# Editing a minibinder against an ASCH domain protein

The target is an ASCH domain-containing protein from Vibrionaceae.

Target sequence: MDIQTAQKQFPIGQKVKYFPLLNVAEYFHVGEVRSEPWEVCGEVVVAITGKAGGLSVEHLEVFEEVDGKDNHS

Starting minibinder: GPFKETEELKNPEFDEIIVEKQNGLYGIKFEKDGKTTAFQIDKDGEVAILKQVDIPEEKLEDVADEIIDVLENGENIDEKLAKLLLKVLN

Predicted structure:
Amino acid sequence: MDIQTAQKQFPIGQKVKYFPLLNVAEYFHVGEVRSEPWEVCGEVVVAITGKAGGLSVEHLEVFEEVDGKDNHS
Amino acid sequence: GPFKETEELKNPEFDEIIVEKQNGLYGIKFEKDGKTTAFQIDKDGEVAILKQVDIPEEKLEDVADEIIDVLENGENIDEKLAKLLLKVLN
């Protein structure tokens, strides 16, 4: 995924799940995108609330709350 | 001298090692035996995974401060960093 696509898919404020390990779906952090995307070592990343640094967009999943359910906190 | 930008490091045990410093954080990507690992170390020595790895985040955090010291020392970085990465893999 390139920078331009990441900007569209993960705009600032977008709620996301971050999966440190893609093969362990039950282990994730929830946060909101807090930066524009950028590259680290050729990986496209964004920052999310509650985590320092950039997180690979390949490890993010859009988390949509459409009906007022309680959030993960 | 201190590491400032992007550098590919050479070591015969690895197919690729890339280190990149951005905004005071170190990003490290390495490839060995067909597997790629990428992570970023923050100012407090905490690790964020940038690419899927078989290595527990905890093991990377155990060496994070040593990695920072090696990169800022500026001496024999290729060999010293590779040694730390091999330690994490074993």

All structures and binding outcomes here are computer predictions, not measurements.

## Round 1: Ile18Phe

Problem: Is Ile18Phe predicted to bind at least as well as the starting design?

Solution: Yes, it roughly matches it. Ile18, on the binder's second strand, only grazes target Cys41. The bulkier phenylalanine variant cannot be placed reliably, so the tie says little about its chemistry. Ile18 stays.

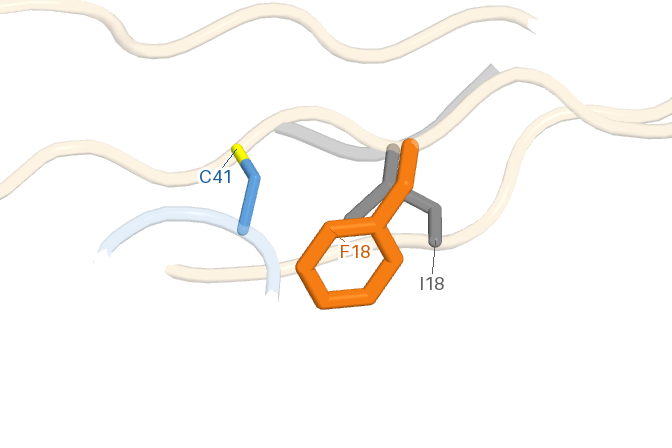
Ile18Phe beside target Cys41, with the old side chain gray, the new one orange and target residues blue. The close-ups each come from a single predicted structure, whose polar contacts are dashed; some don't hold up in repeat predictions, and the text doesn't count them.

## Round 2: Gln52Ser

Problem: Could Gln52Ser boost predicted binding?

Solution: Yes, by a large margin. Gln52, in the loop after the binder's fifth strand, rests against target Leu22. Serine instead makes backbone hydrogen bonds to target Leu22 and His59, perhaps because its small size lets the loop approach more closely.

Elsewhere, binder Lys29, Gln40 and Leu50 gain packing, while hydrogen bonds to target Tyr18, Gly54 and Ser56 are lost or rearranged. This variant becomes the current lead.

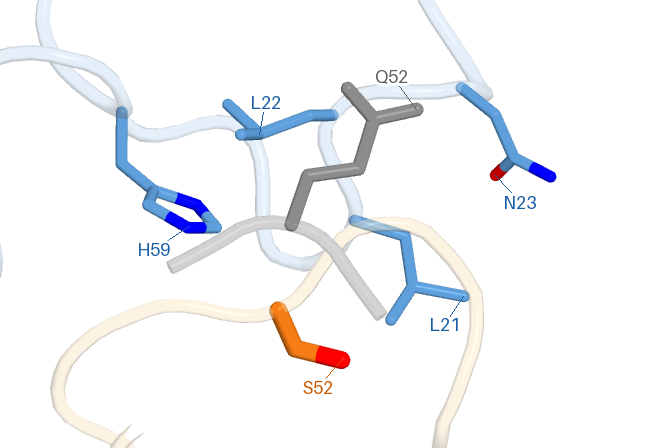
Gln52Ser with target Leu21, Leu22, Asn23 and His59.

## Round 3: Lys29Ile

Problem: Would swapping in Lys29Ile improve the modelled binding?

Solution: No, it is a major setback. From the binder's third strand, Lys29 packs against target Cys41 and Glu43, hydrogen-bonds to the former's backbone and forms a salt bridge with the latter. Isoleucine lacks the reach and charge for that job, a likely reason the variant has no dependable pose.

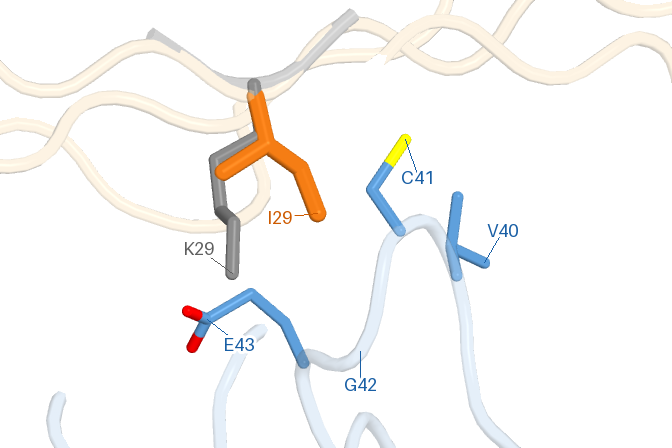
Lys29Ile, overlaid on the earlier pose, with target Val40, Cys41, Gly42 and Glu43.

## Round 4: Glu20Asp

Problem: Is Glu20Asp bad news for predicted binding?

Solution: Yes, it suffers badly. Binder Glu20, on the second strand, lies against target Val40 and Cys41 and hydrogen-bonds to the Cys41 backbone. The variant's placement is uncertain, but aspartate keeps the charge and is one carbon shorter, which suggests that reach matters.

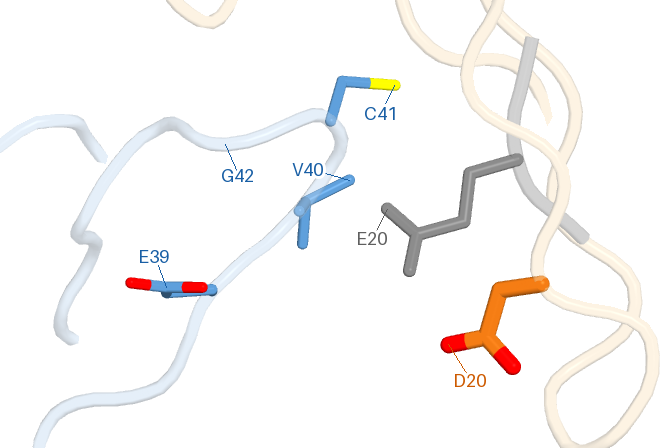
Glu20Asp, overlaid on the earlier pose, with target Glu39, Val40, Cys41 and Gly42.

## Round 5: Ile49Leu/Leu50Ile/Ile77Gly

Problem: If we make Ile49Leu/Leu50Ile/Ile77Gly, do we lose predicted affinity?

Solution: No, we gain it. On the binder's fifth strand, position 49 trades a backbone hydrogen bond to target Lys51 for light contact with target Tyr18, Pro20, Leu21, Gly54 and Leu55, a largely nonpolar patch. Position 50 keeps target Val40 and its backbone bond with Ser56, but exchanges Val45 and Gly54 for Glu43. Binder Lys51 stops packing against Ser56.

Position 77, in the second helix, has no lasting target contact either way. This round alone cannot assign credit, and all three edits enter the current lead.

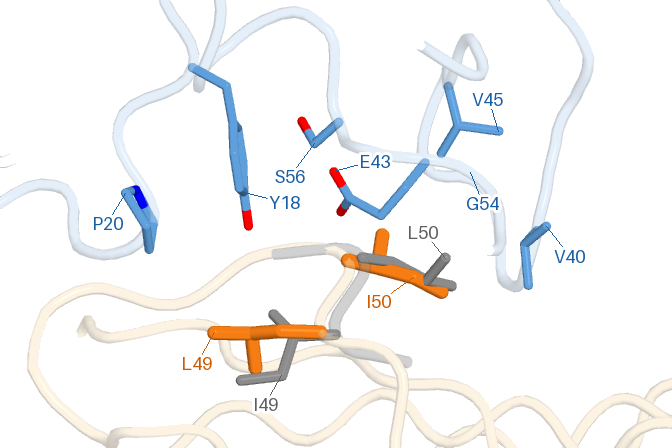
Ile49Leu and Leu50Ile with target Tyr18, Pro20, Val40, Glu43, Val45, Gly54 and Ser56.

## Round 6: Ile18Glu/Ala38Gln/Ile50Thr

Problem: Does Ile18Glu/Ala38Gln/Ile50Thr at least match the current lead's predicted binding?

Solution: No, it falls far short. Position 18 still contacts target Cys41. Gln38, on the fourth strand, and Thr50 add hydrogen bonds to the backbones of target Val40 and Gly54, respectively. However, position 50 stops packing against Val40 and Glu43, and binder Lys29 loses its packing and salt bridge with Glu43. The new bonds apparently cannot compensate, though no single edit can be blamed.

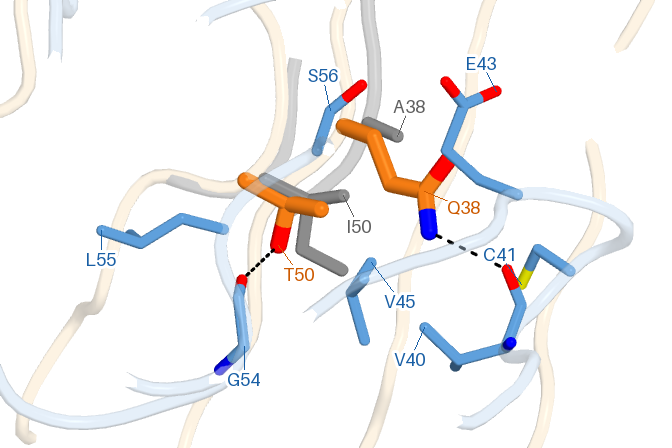
Ala38Gln and Ile50Thr with target Val40, Cys41, Glu43, Val45, Gly54, Leu55 and Ser56.

## Round 7: Gln40Asn

Problem: Could Gln40Asn strengthen binding in the model?

Solution: No, it stays about level. Binder Gln40, on the fourth strand, packs against target Val40, whereas the shorter asparagine only skims Val40 and Gly54. Binder Gln22 also loses its hydrogen bond to the target's Glu39 backbone. These losses seem tolerable here, but Gln40 stays.

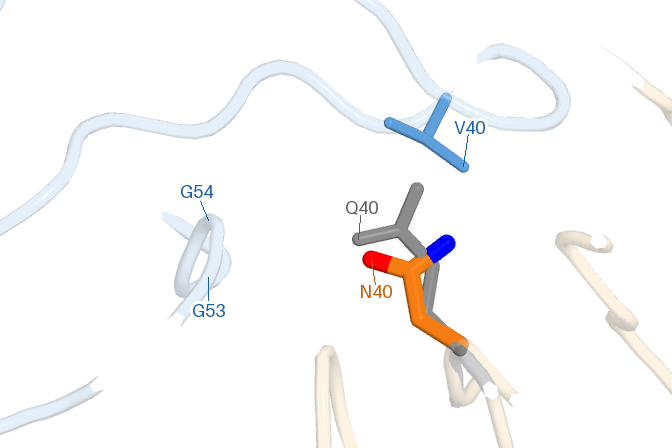
Gln40Asn with target Val40, Gly53 and Gly54.

## Round 8: Leu49Asp

Problem: Would Leu49Asp give us a better predicted binder?

Solution: No, it is a severe setback. Leu49 sits lightly on the patch around target Tyr18, Pro20 and Leu21, and the aspartate variant finds no trustworthy pose. Moving a charge out of water and onto that greasy surface is probably costly.

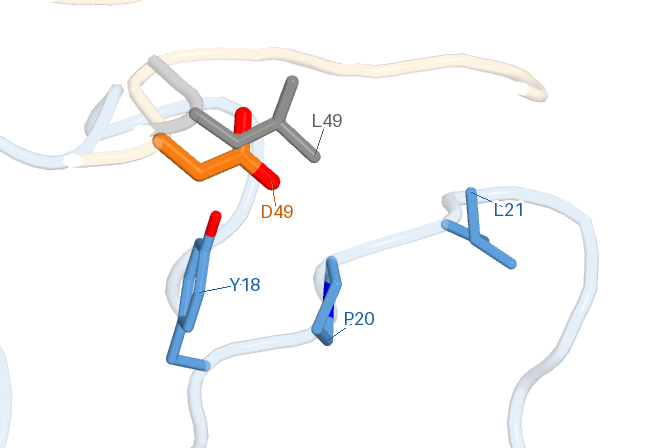
Leu49Asp with target Tyr18, Pro20 and Leu21.

## Round 9: Lys4Glu/Glu20Gly/Ile55Val

Problem: Does Lys4Glu/Glu20Gly/Ile55Val spell trouble for computed binding?

Solution: Yes, it drops sharply. Among the loop positions, 4 loses its faint contact with target Glu39, while 55 still brushes Leu21. Gly20 gives up all of glutamate's contacts with target Val40 and Cys41. Binder Ile18 also leaves Cys41, and Gln22 loses its hydrogen bonds to target Trp38 and Glu39. Round 4 makes position 20 the main suspect, although the edits are not separated.

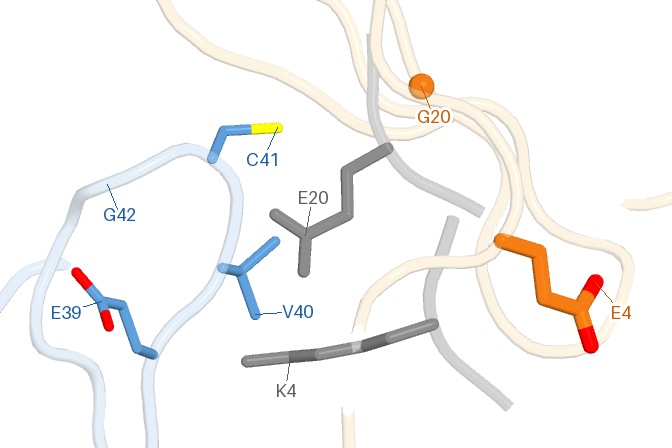
Lys4Glu and Glu20Gly with target Glu39, Val40, Cys41 and Gly42.

## Round 10: Gly27Ala

Problem: Does Gly27Ala cost us predicted affinity?

Solution: No, affinity is expected to rise. This third-strand position lightly contacts target Val40 and Cys41 both before and after, so the contacts do not explain the gain. Alanine may steady the strand or fill a small gap. Ala27 joins the current lead.

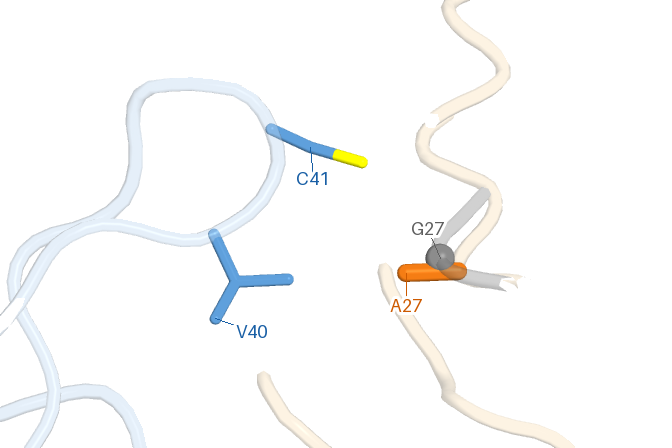
Gly27Ala with target Val40 and Cys41.

## Round 11: Ile50Leu

Problem: Can Ile50Leu equal the current lead in predicted binding?

Solution: No, it falls well short. Both residues pack against target Val40 and bond to the Ser56 backbone, but leucine contacts Gly54 in place of Glu43. This reversal isolates one edit from round 5 and supports isoleucine. Its combination of early branching and nonpolar bulk may be what fits, since leucine lacks the first and threonine the second.

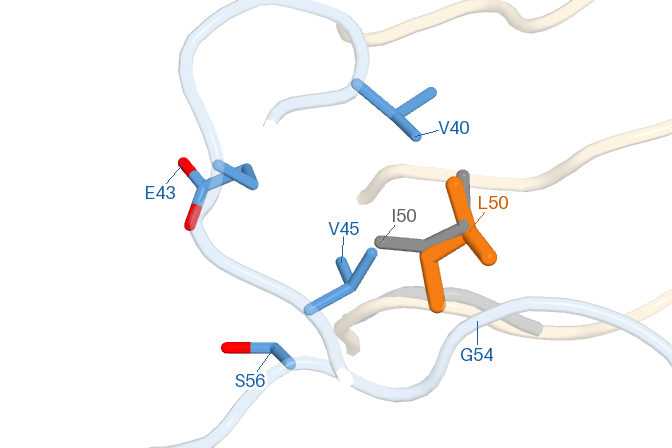
Ile50Leu with target Val40, Glu43, Val45, Gly54 and Ser56.

## Round 12: Gln40Asn

Problem: With Ala27 in place, could Gln40Asn boost predicted binding?

Solution: No, it likely reduces it. Binder Gln40 now only grazes target Gly53, and asparagine makes no stable contact. Binder Lys4 gains a hydrogen bond to the target's Glu39 backbone, but Gln22 loses its bonds to Trp38 and Glu39, and Ile50 leaves Glu43. These wider losses may explain why a previously neutral edit now hurts.

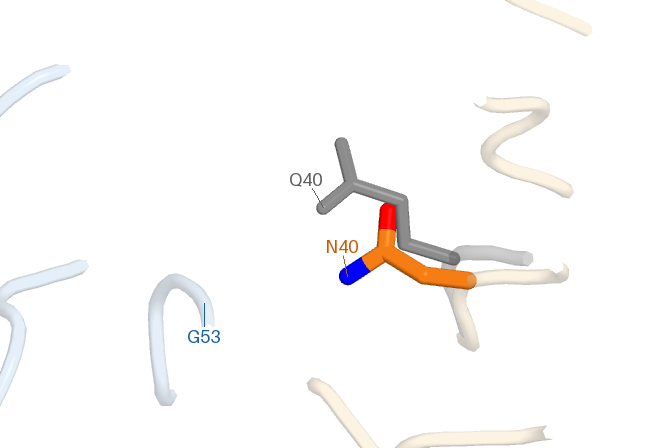
Gln40Asn with target Gly53.

## Round 13: Ile18Leu/Gln22Asp/Ala27Gly

Problem: Would switching to Ile18Leu/Gln22Asp/Ala27Gly improve predicted binding?

Solution: No, it is a big step back, with no reliable pose. In the current lead, Ile18 packs against target Cys41, Ala27 sits near Val40, and second-strand Gln22 hydrogen-bonds to target Trp38 and the Glu39 backbone. Aspartate is shorter, lacks glutamine's side-chain donor and could repel Glu39. The variant also undoes round 10, so the cause remains unresolved.

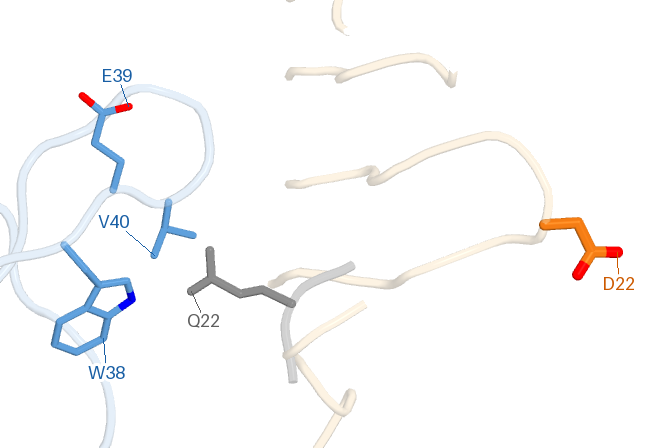
Gln22Asp, overlaid on the earlier pose, with target Trp38, Glu39 and Val40.

## Round 14: Glu16Leu/Lys43Glu/Leu49Ile

Problem: Is Glu16Leu/Lys43Glu/Leu49Ile bad news for modelled binding?

Solution: Yes, it weakens. Binder positions 16, on the second strand, and 43, in a loop, make no persistent target contact before or after. Ile49 loses leucine's light contact with target Pro20 and Leu21. That could matter, though indirect effects of the other edits remain possible.

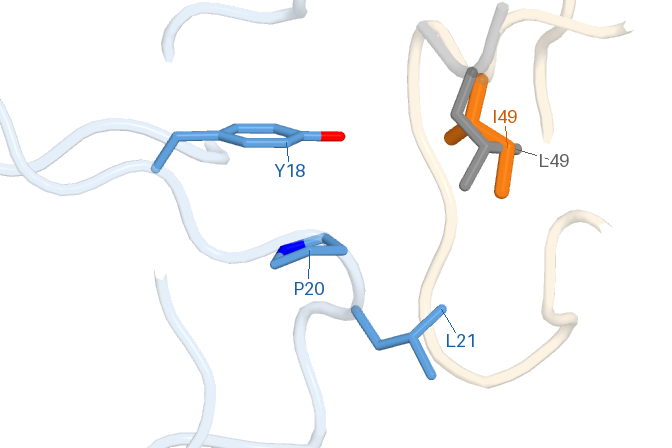
Leu49Ile with target Tyr18, Pro20 and Leu21.

## Round 15: Lys51His

Problem: If we make Lys51His, does predicted affinity fall?

Solution: Yes, steeply. Binder Lys51, on the fifth strand, forms salt bridges with target Glu43 and Glu58. Histidine packs against target Glu58 and His59 and hydrogen-bonds to His59, but both bridges disappear, as does binder Lys29's hydrogen bond to Cys41. A short, mostly neutral ring seems a poor partner for the acidic pair.

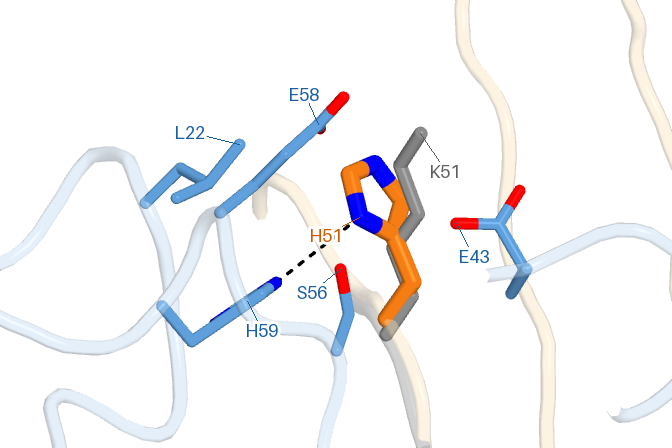
Lys51His with target Leu22, Glu43, Ser56, Glu58 and His59.

## Round 16: Leu49Ile

Problem: Is Leu49Ile alone predicted to keep up with the current lead?

Solution: No, it falls short. Isoleucine still skims target Gly54 and Leu55 but misses Tyr18, Pro20 and Leu21. Leucine branches farther from the backbone, which may help it reach this patch. Leu49 stays.

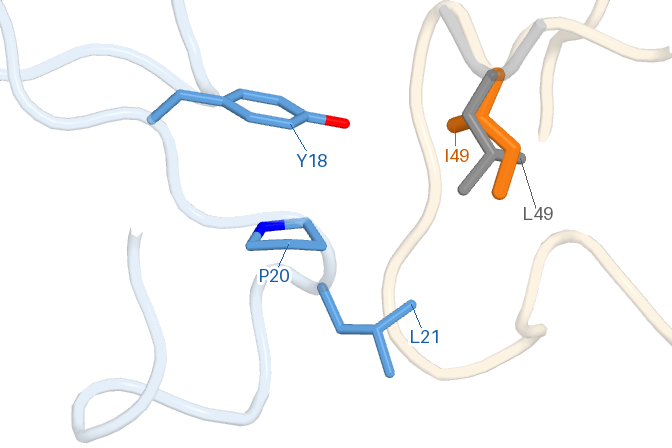
Leu49Ile with target Tyr18, Pro20 and Leu21.

## The final design

The best design comes from round 10 and carries Gly27Ala/Ile49Leu/Leu50Ile/Gln52Ser/Ile77Gly. It is predicted to bind far better than the start, with a confidently modelled interface.

Final sequence: GPFKETEELKNPEFDEIIVEKQNGLYAIKFEKDGKTTAFQIDKDGEVALIKSVDIPEEKLEDVADEIIDVLENGENGDEKLAKLLLKVLN

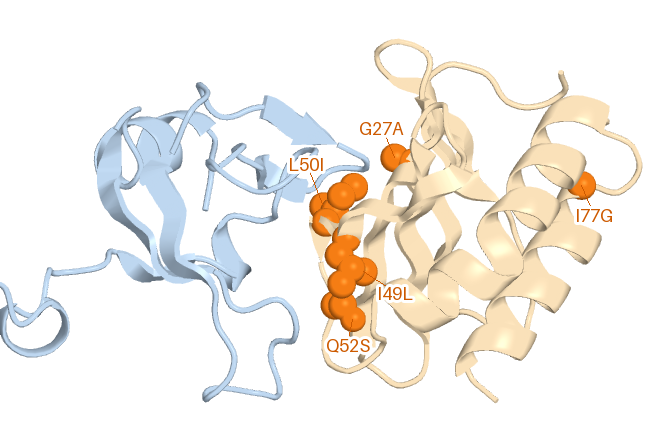
The final complex, with the target pale blue, the binder pale orange and changed side chains as orange spheres.

## What this target wants

Along the target's stretch from Trp38 to Cys41, the predictions favor long polar side chains, binder Glu20 and Gln22, with Ile18 and a small Ala27 alongside. For target Glu43 and Glu58, they favor the long, positive side chains of binder Lys29 and Lys51.

Nonpolar shape counts too: binder Ile50 is preferred against target Val40, and Leu49 beside Tyr18, Pro20 and Leu21. A small serine at binder position 52 suits the loop, where it and Val53 make backbone bonds to target Leu22 and Asn23.

The predictions argue against shortening binder Glu20 or Gln40, replacing either bridging lysine, putting an acid at position 49, or treating leucine and isoleucine as interchangeable.